The target is a bacterial DUF1249 domain-containing protein, or possibly one domain of it.

Target sequence: MLLELESVRSGHTVTPSSFSGLMDLYEHNYLRLRKLVPDLSIADQMISSVPGHSDLYLSVKQRCKYTTMLSMTYRFEKSGHLLFEPDLHFKIYHDARLVEVQHLLKRHYGLIQKDQLMQHKWTLNRFLYKWLGFCLFQGHYFQPMKQYNNNINHFK

Its site combines a helical face, running from H120 to Q138 and including F127, K130 and F134, with the strand residues Y74, F76, K78, L83 and E85 and nearby loops bearing H53 and P86.

The starting design, a 63-residue minibinder with three helices: MFTFDDFLDFLKDYARAMREVLGYSKESVREKAKFLMKGDLSEEEQEEALEEVDDFLDELDNN

Computed backbone of the complex, before any changes:
Amino acid sequence: MLLELESVRSGHTVTPSSFSGLMDLYEHNYLRLRKLVPDLSIADQMISSVPGHSDLYLSVKQRCKYTTMLSMTYRFEKSGHLLFEPDLHFKIYHDARLVEVQHLLKRHYGLIQKDQLMQHKWTLNRFLYKWLGFCLFQGHYFQPMKQYNNNINHFK
Amino acid sequence: MFTFDDFLDFLKDYARAMREVLGYSKESVREKAKFLMKGDLSEEEQEEALEEVDDFLDELDNN
Repeated sequence: MLLELESVRSGHTVTPSSFSGLMDLYEHNYLRLRKLVPDLSIADQMISSVPGHSDLYLSVKQRCKYTTMLSMTYRFEKSGHLLFEPDLHFKIYHDARLVEVQHLLKRHYGLIQKDQLMQHKWTLNRFLYKWLGFCLFQGHYFQPMKQYNNNINHFK
Repeated sequence: MFTFDDFLDFLKDYARAMREVLGYSKESVREKAKFLMKGDLSEEEQEEALEEVDDFLDELDNN
């Protein structure tokens, strides 16, 4: 469905899309996120480890009555240092069942025209959609039965 | 199903988001994309994917 709303191939039309198309994207991001983390109340920090894939970190930044703000990222090692990528922040609107990438857009578009803002939102949230799909494909899942430790995870 | 072409599309969406929306340099985006490839692609596939990402970044800069 989302692929029908936009061209996913390089060199084809990249749709900045209508408002309804953007809302459809936010709804599908919500559905994918809920598959990945069915219960956000289990902890403020969670780690999903799948053999052969990078660890996935989820951190709840704020819990409000109708919204939850969180970040998600892979963790990598390079030359003894930890790196976090893509380290996105996004907000869940629980009643509306939407997920939107947050904050980084506002830093870059404070004076941007409305149509450029929609295109930036589309670009970031389309990436989120594909990334969540990839995380699900990798087998990532956040569940209470898994061990959750800060900065420590056993391999395999 | 996630094919190699699906992974390339994912990387290109990532590259566009990082380069055009978040303002990271071309070199920074290239380095970040390498980390996303680890563990999921063979070394040969990583080399091909990196070349595709480089070409895509050049295309973005030429618009």

Nothing here has been measured: every structure and outcome is a computed prediction. Mutations are always in the binder, and each mutant is compared with the incumbent, the best design so far.

## Mutant 1: F2L and R16K

With F2L and R16K, the predicted effect is negative. Binder loop residue 2 still lies against target F134 and F137, and residue 16, in helix 1, still meets target T123. Leucine may cover the aromatic rings less well than phenylalanine, but the unchanged contacts do not explain the loss.

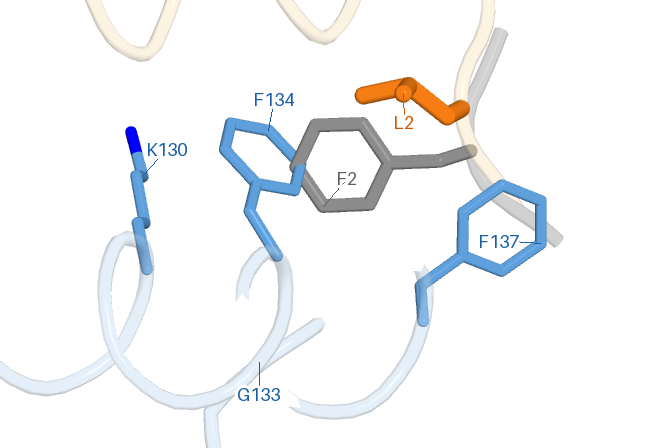
F2L beside target K130, G133, F134 and F137, with the old side chain gray, the new one orange and target residues blue. Only one of the repeated predictions is pictured each time, with dashes for its possible hydrogen bonds; only those that persist from model to model count as bonds in the text.

## Mutant 2: L36K and D40P

L36K with D40P is far inferior by the score, and no reliable binding mode emerges. In the incumbent, helix 2 residue L36 touches target Y74, while loop residue D40 hydrogen-bonds to target H53 and Q138. Lysine brings charge to an aromatic patch and proline cannot replace those bonds, so either could be responsible.

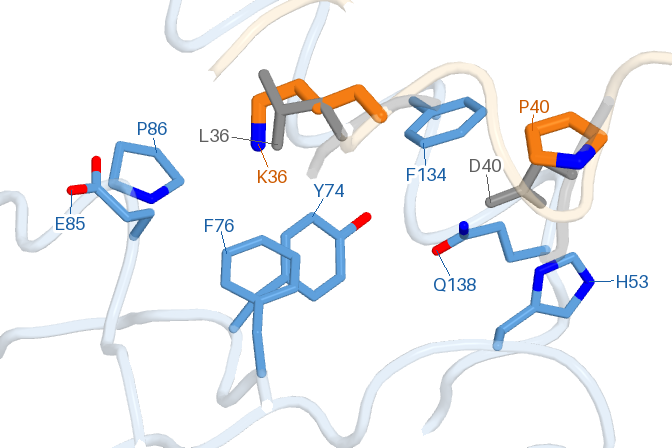
L36K and D40P with target H53, Y74, F76, E85, P86, F134 and Q138.

## Mutant 3: V21I and E59D

On introducing V21I and E59D, the modelled interface deteriorates. Isoleucine in helix 1 keeps valine's contacts with target H120, T123 and L124 and also reaches H103. However, binder D13 loses its packing against target R126, and binder Y14 against target E85. Residue 59, in helix 3, has no consistent target contact in either form.

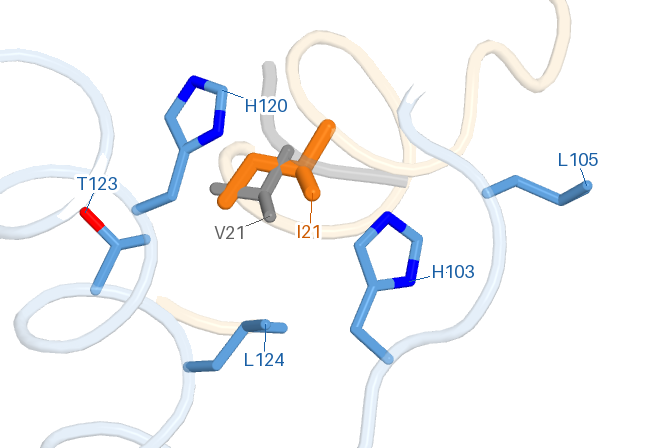
V21I with target H103, L105, H120, T123 and L124.

## Mutant 4: K32M and D40L

K32M and D40L together have a strongly negative predicted effect. Methionine in helix 2 touches target F76 and E85 but gives up lysine's salt bridge to E85. Leucine sits against target H53 and F134 without aspartate's hydrogen bonds. The binder shifts, and its Y14 also loses a hydrogen bond to target E85. Hydrophobic contact seems a poor substitute for these polar links.

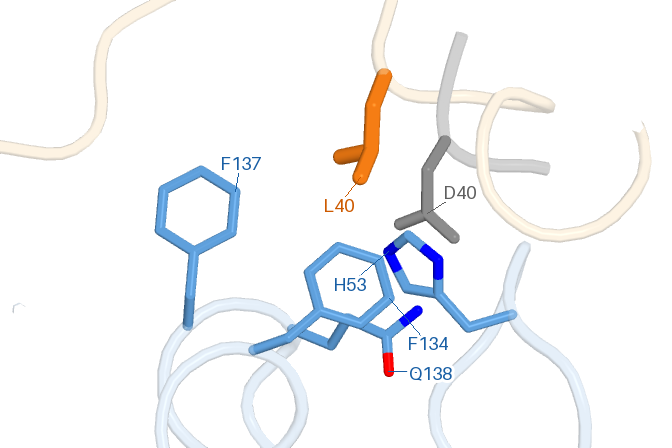
D40L with target H53, F134, F137 and Q138.

## Mutant 5: R16S and V21N

Combining R16S with V21N gives a mutant far inferior by the score, which cannot be placed reliably on the target. Serine shortens the side chain that rested on target T123, and asparagine puts a polar amide where valine met H120, T123 and L124. Both plausibly weaken the predicted hold of this end of helix 1.

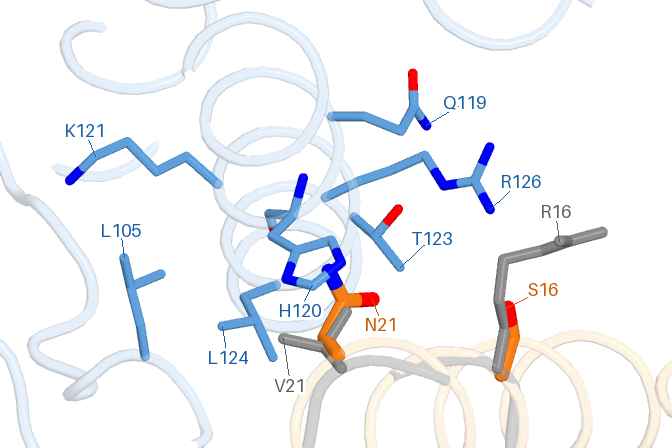
V21N and R16S near target H120, T123, L124 and R126.

## Mutant 6: F10V and Y14A

Under F10V and Y14A, the modelled interface deteriorates sharply. Binder F10 nestles among target F127, K130, W131 and F134, whereas valine only grazes the first two. Alanine keeps a contact with target F127 but loses tyrosine's hydrogen bond to E85 and its packing against E85 and P86. Removing both rings probably leaves the core of the interface underfilled.

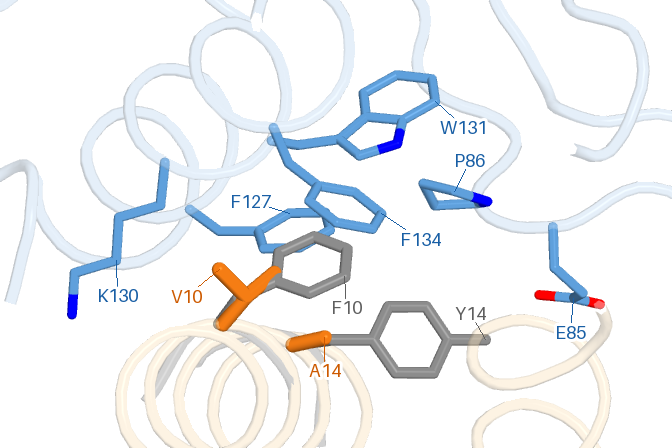
F10V and Y14A with target E85, P86, F127, K130, W131 and F134.

## Mutant 7: K12L and V21I

The K12L and V21I mutant is inferior by the score. Binder residue 12, in helix 1, never settles against the target. Isoleucine again reaches target H103, and binder Y14 again loses its packing against target E85. With V21I now in two losing mutants, each time alongside a mutation that makes no steady contact, the extra bulk looks unhelpful.

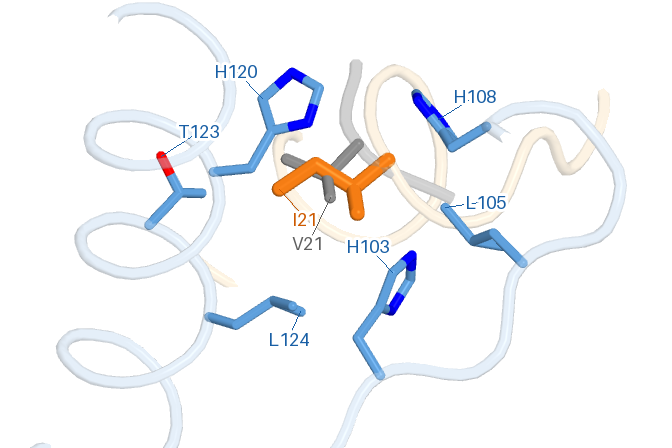
V21I with target H103, L105, H108, H120, T123 and L124.

## Mutant 8: L22E and E59D

L22E and E59D leave the modelled interface about as good as before, and the incumbent stays. Binder L22 touches target L104 and makes a backbone hydrogen bond with H108, whereas glutamate merely brushes H103, H108 and L124. Those helix 1 contacts therefore look dispensable. E59D also appears tolerated, which adds to the suspicion of V21I in mutant 3.

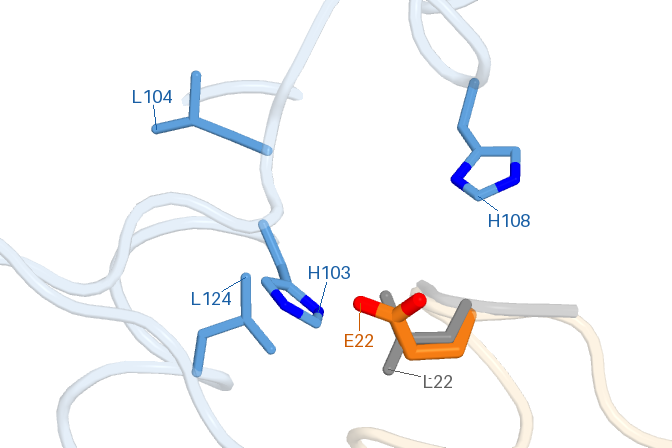
L22E with target H103, L104, H108 and L124.

## Mutant 9: Y14V and R16Q

For Y14V with R16Q, the predicted effect is strongly negative. Glutamine still meets target T123, but valine retains only F127, losing E85 and P86. The binder shifts and its K32 no longer forms a salt bridge with target E85. This suggests that tyrosine helps register the binder by spanning the target's helix and strand.

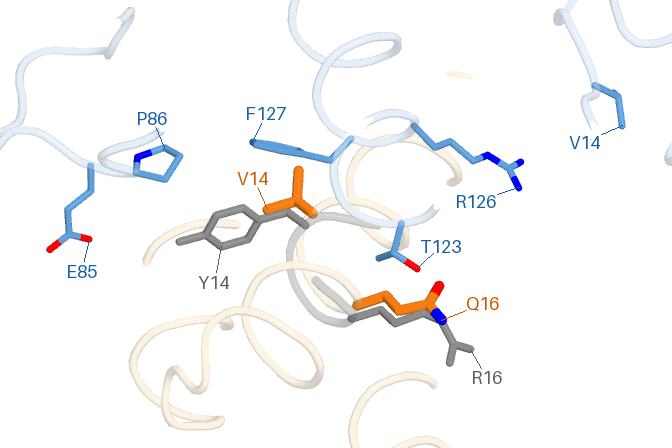
Y14V and R16Q near target E85, P86, T123, R126 and F127.

## Mutant 10: D13W and A17Y

When D13W joins A17Y, the modelled interface deteriorates severely, leaving no dependable placement. Tryptophan removes the charge with which binder D13 pairs with target R126 and K130. Tyrosine adds a large ring where alanine just brushes target T123 and L124. Lost charge pairing, crowding along helix 1, or both could account for this.

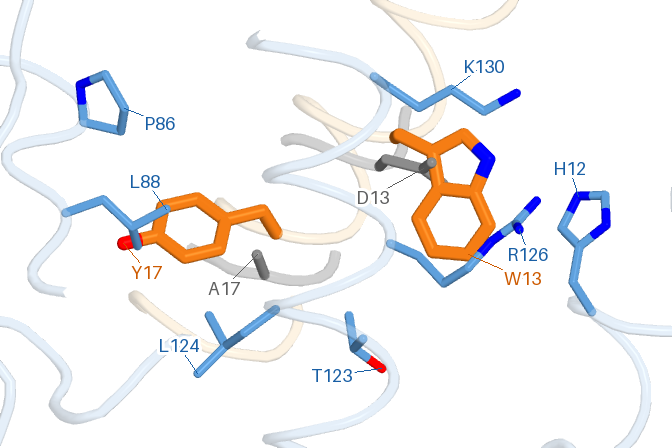
D13W and A17Y near target P86, T123, L124, R126 and K130.

## Mutant 11: F2Y and L36F

F2Y with L36F is superior by the score and becomes the incumbent. Tyrosine keeps the contacts with target F134 and F137. Phenylalanine extends residue 36 from target Y74 alone to F76, E85 and P86 as well, although binder Y14 gives up P86. Fuller coverage of this aromatic patch is a plausible explanation, but neither mutation is tested alone.

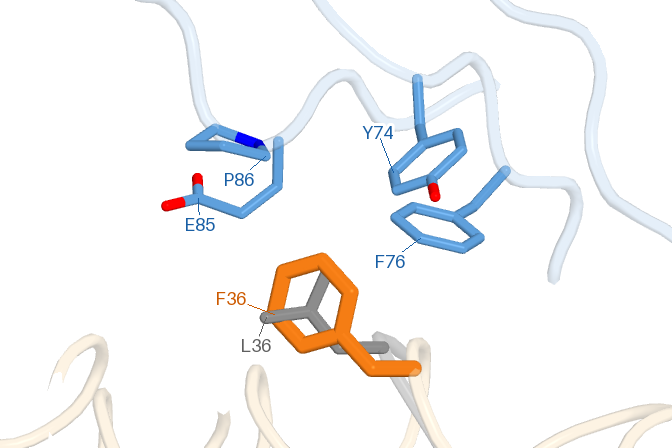
L36F with target Y74, F76, E85 and P86.

## Mutant 12: Y2I and D40M

The predicted effect of Y2I and D40M is negative. Isoleucine still touches target F134 and F137, though without a ring to lay against them. Methionine contacts only target Q138, losing F134 and the hydrogen bonds to H53 and Q138, which offers the more visible explanation.

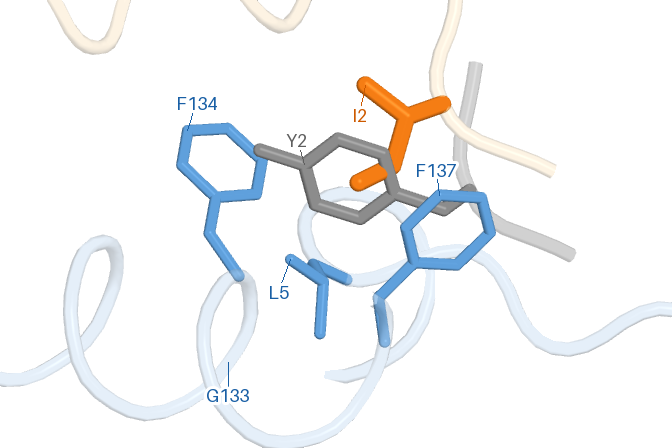
Y2I with target L5, G133, F134 and F137.

## Mutant 13: Y2M and R16Q

Y2M paired with R16Q proves inferior by the score. Methionine preserves the contacts with target F134 and F137, and glutamine keeps T123 while gaining a hydrogen bond to R126. The contacts do not account for the decline, although this is another losing mutant without a ring at binder position 2.

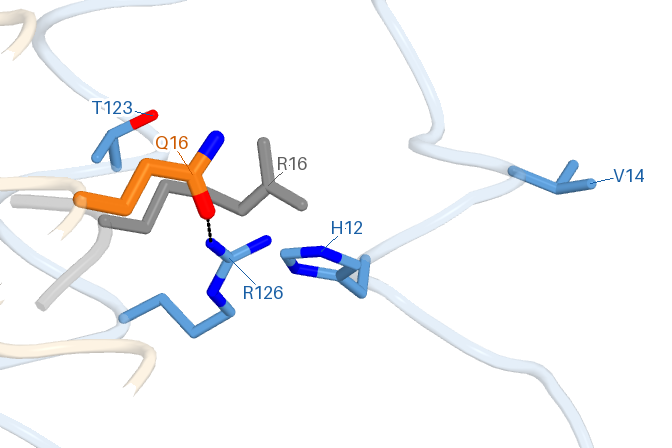
R16Q with target H12, V14, T123 and R126.

## Mutant 14: Y14D and K32P

With Y14D and K32P, the modelled interface deteriorates drastically and no credible complex is found. Both of the original side chains bond to target E85. Aspartate would place a like charge near that glutamate, while proline removes the salt bridge and may distort helix 2.

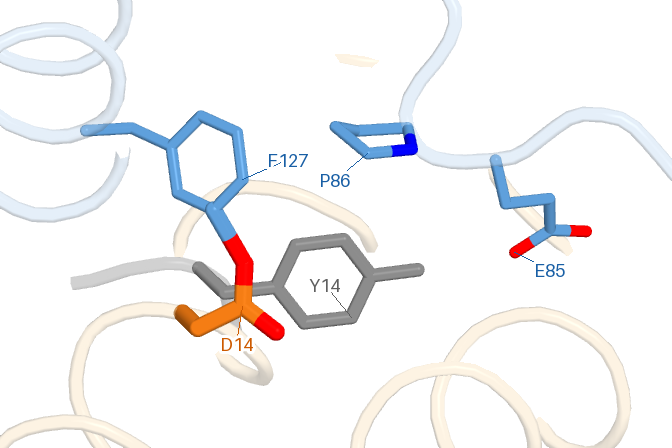
Y14D with target E85, P86 and F127.

## Mutant 15: Y2F and D40T

Y2F and D40T have a negative predicted effect. The restored phenylalanine touches target F134 and F137, as tyrosine does. Threonine keeps F134 but makes no hydrogen bond to target H53 or Q138, so a small polar group may not be enough, though the reversion at position 2 could also contribute.

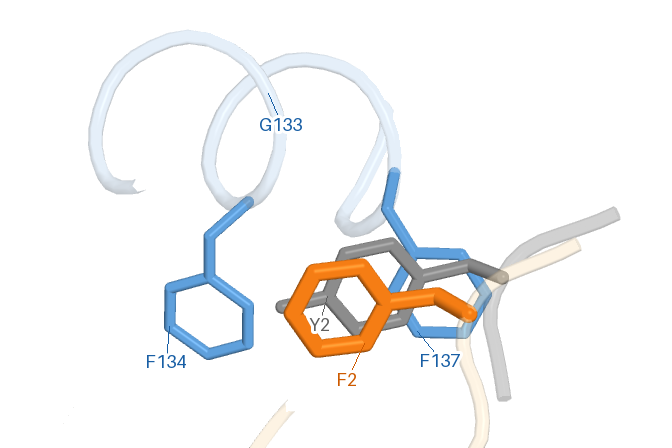
Y2F with target G133, F134 and F137.

## Mutant 16: F10M and F35L

With F10M and F35L, the modelled interface improves, and both mutations pass into the new incumbent. Methionine keeps contact with target F127, K130, W131 and F134, the pocket that valine could not fill. Leucine in helix 2 retains target F76 and L83 but leaves K78. Binder Y14 loses its packing against target E85, while binder Y2 gains contact with target G133 and a hydrogen bond to the K130 backbone. The slimmer side chains may let the binder settle better, though their contributions cannot be separated.

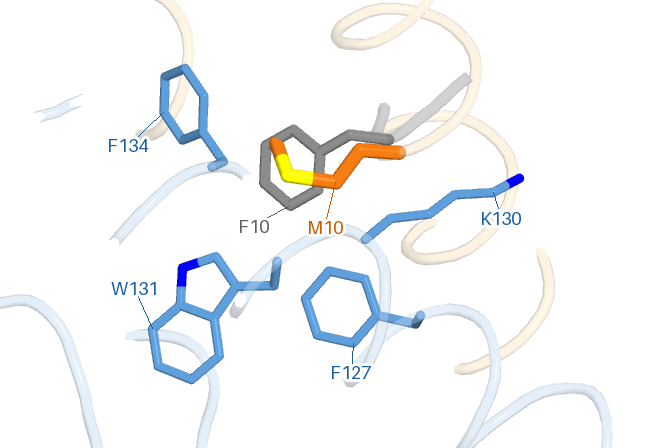
F10M with target F127, K130, W131 and F134.

## Mutant 17: F36Y and D40Q

F36Y with D40Q is about level by the score, so neither is carried forward. Tyrosine keeps target Y74 and E85, exchanging P86 for F76. Glutamine preserves the hydrogen bonds to target H53 and Q138 and the contact with F134, suggesting that those bonds matter more than aspartate's charge.

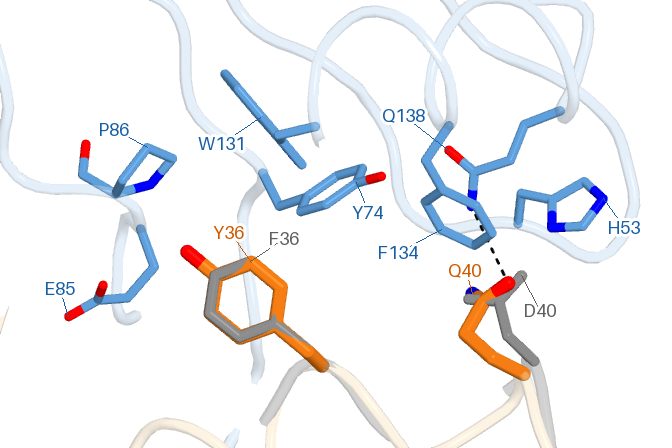
F36Y and D40Q with target H53, Y74, E85, P86, W131, F134 and Q138.

## What the target wants

The best design overall is mutant 16, carrying F2Y, F10M, F35L and L36F. It is far superior to the start by the score, and its interface is predicted with confidence.

Final sequence: MYTFDDFLDMLKDYARAMREVLGYSKESVREKAKLFMKGDLSEEEQEEALEEVDDFLDELDNN

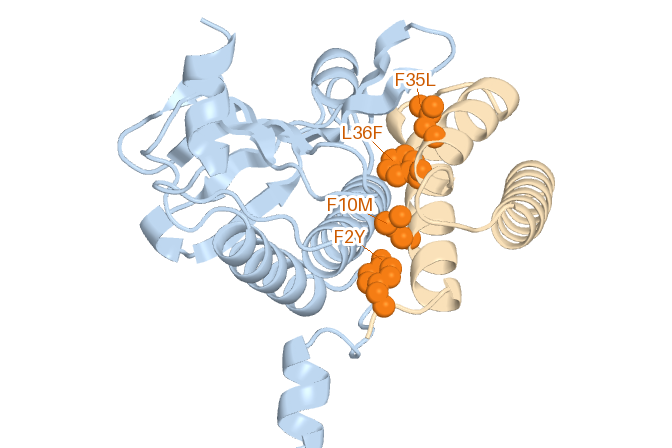
The final complex, with the target pale blue, the binder pale orange and side chains that differ from the start as orange spheres.

Along the target's helical face, the predictions favor an aromatic residue at binder position 2, probably tyrosine, against F134 and F137, and a sizeable hydrophobe such as methionine at position 10 among F127, W131 and F134. They also favor keeping binder D13 beside target K130, binder R16 on target T123, and a compact valine at position 21. On the strand side, leucine suffices at binder position 35, and a ring suits position 36 against target Y74.

Polar links appear to hold this packing in register: binder Y14 and K32 both bond to target E85, and aspartate or glutamine at position 40 bonds to target H53 and Q138. Since the mutations came in pairs, individual preferences remain inferences. The predictions argue against removing those links, shrinking positions 10 and 14 to small side chains, adding bulk at 13, 17 or 21, and placing lysine at 36 or proline at 32 or 40.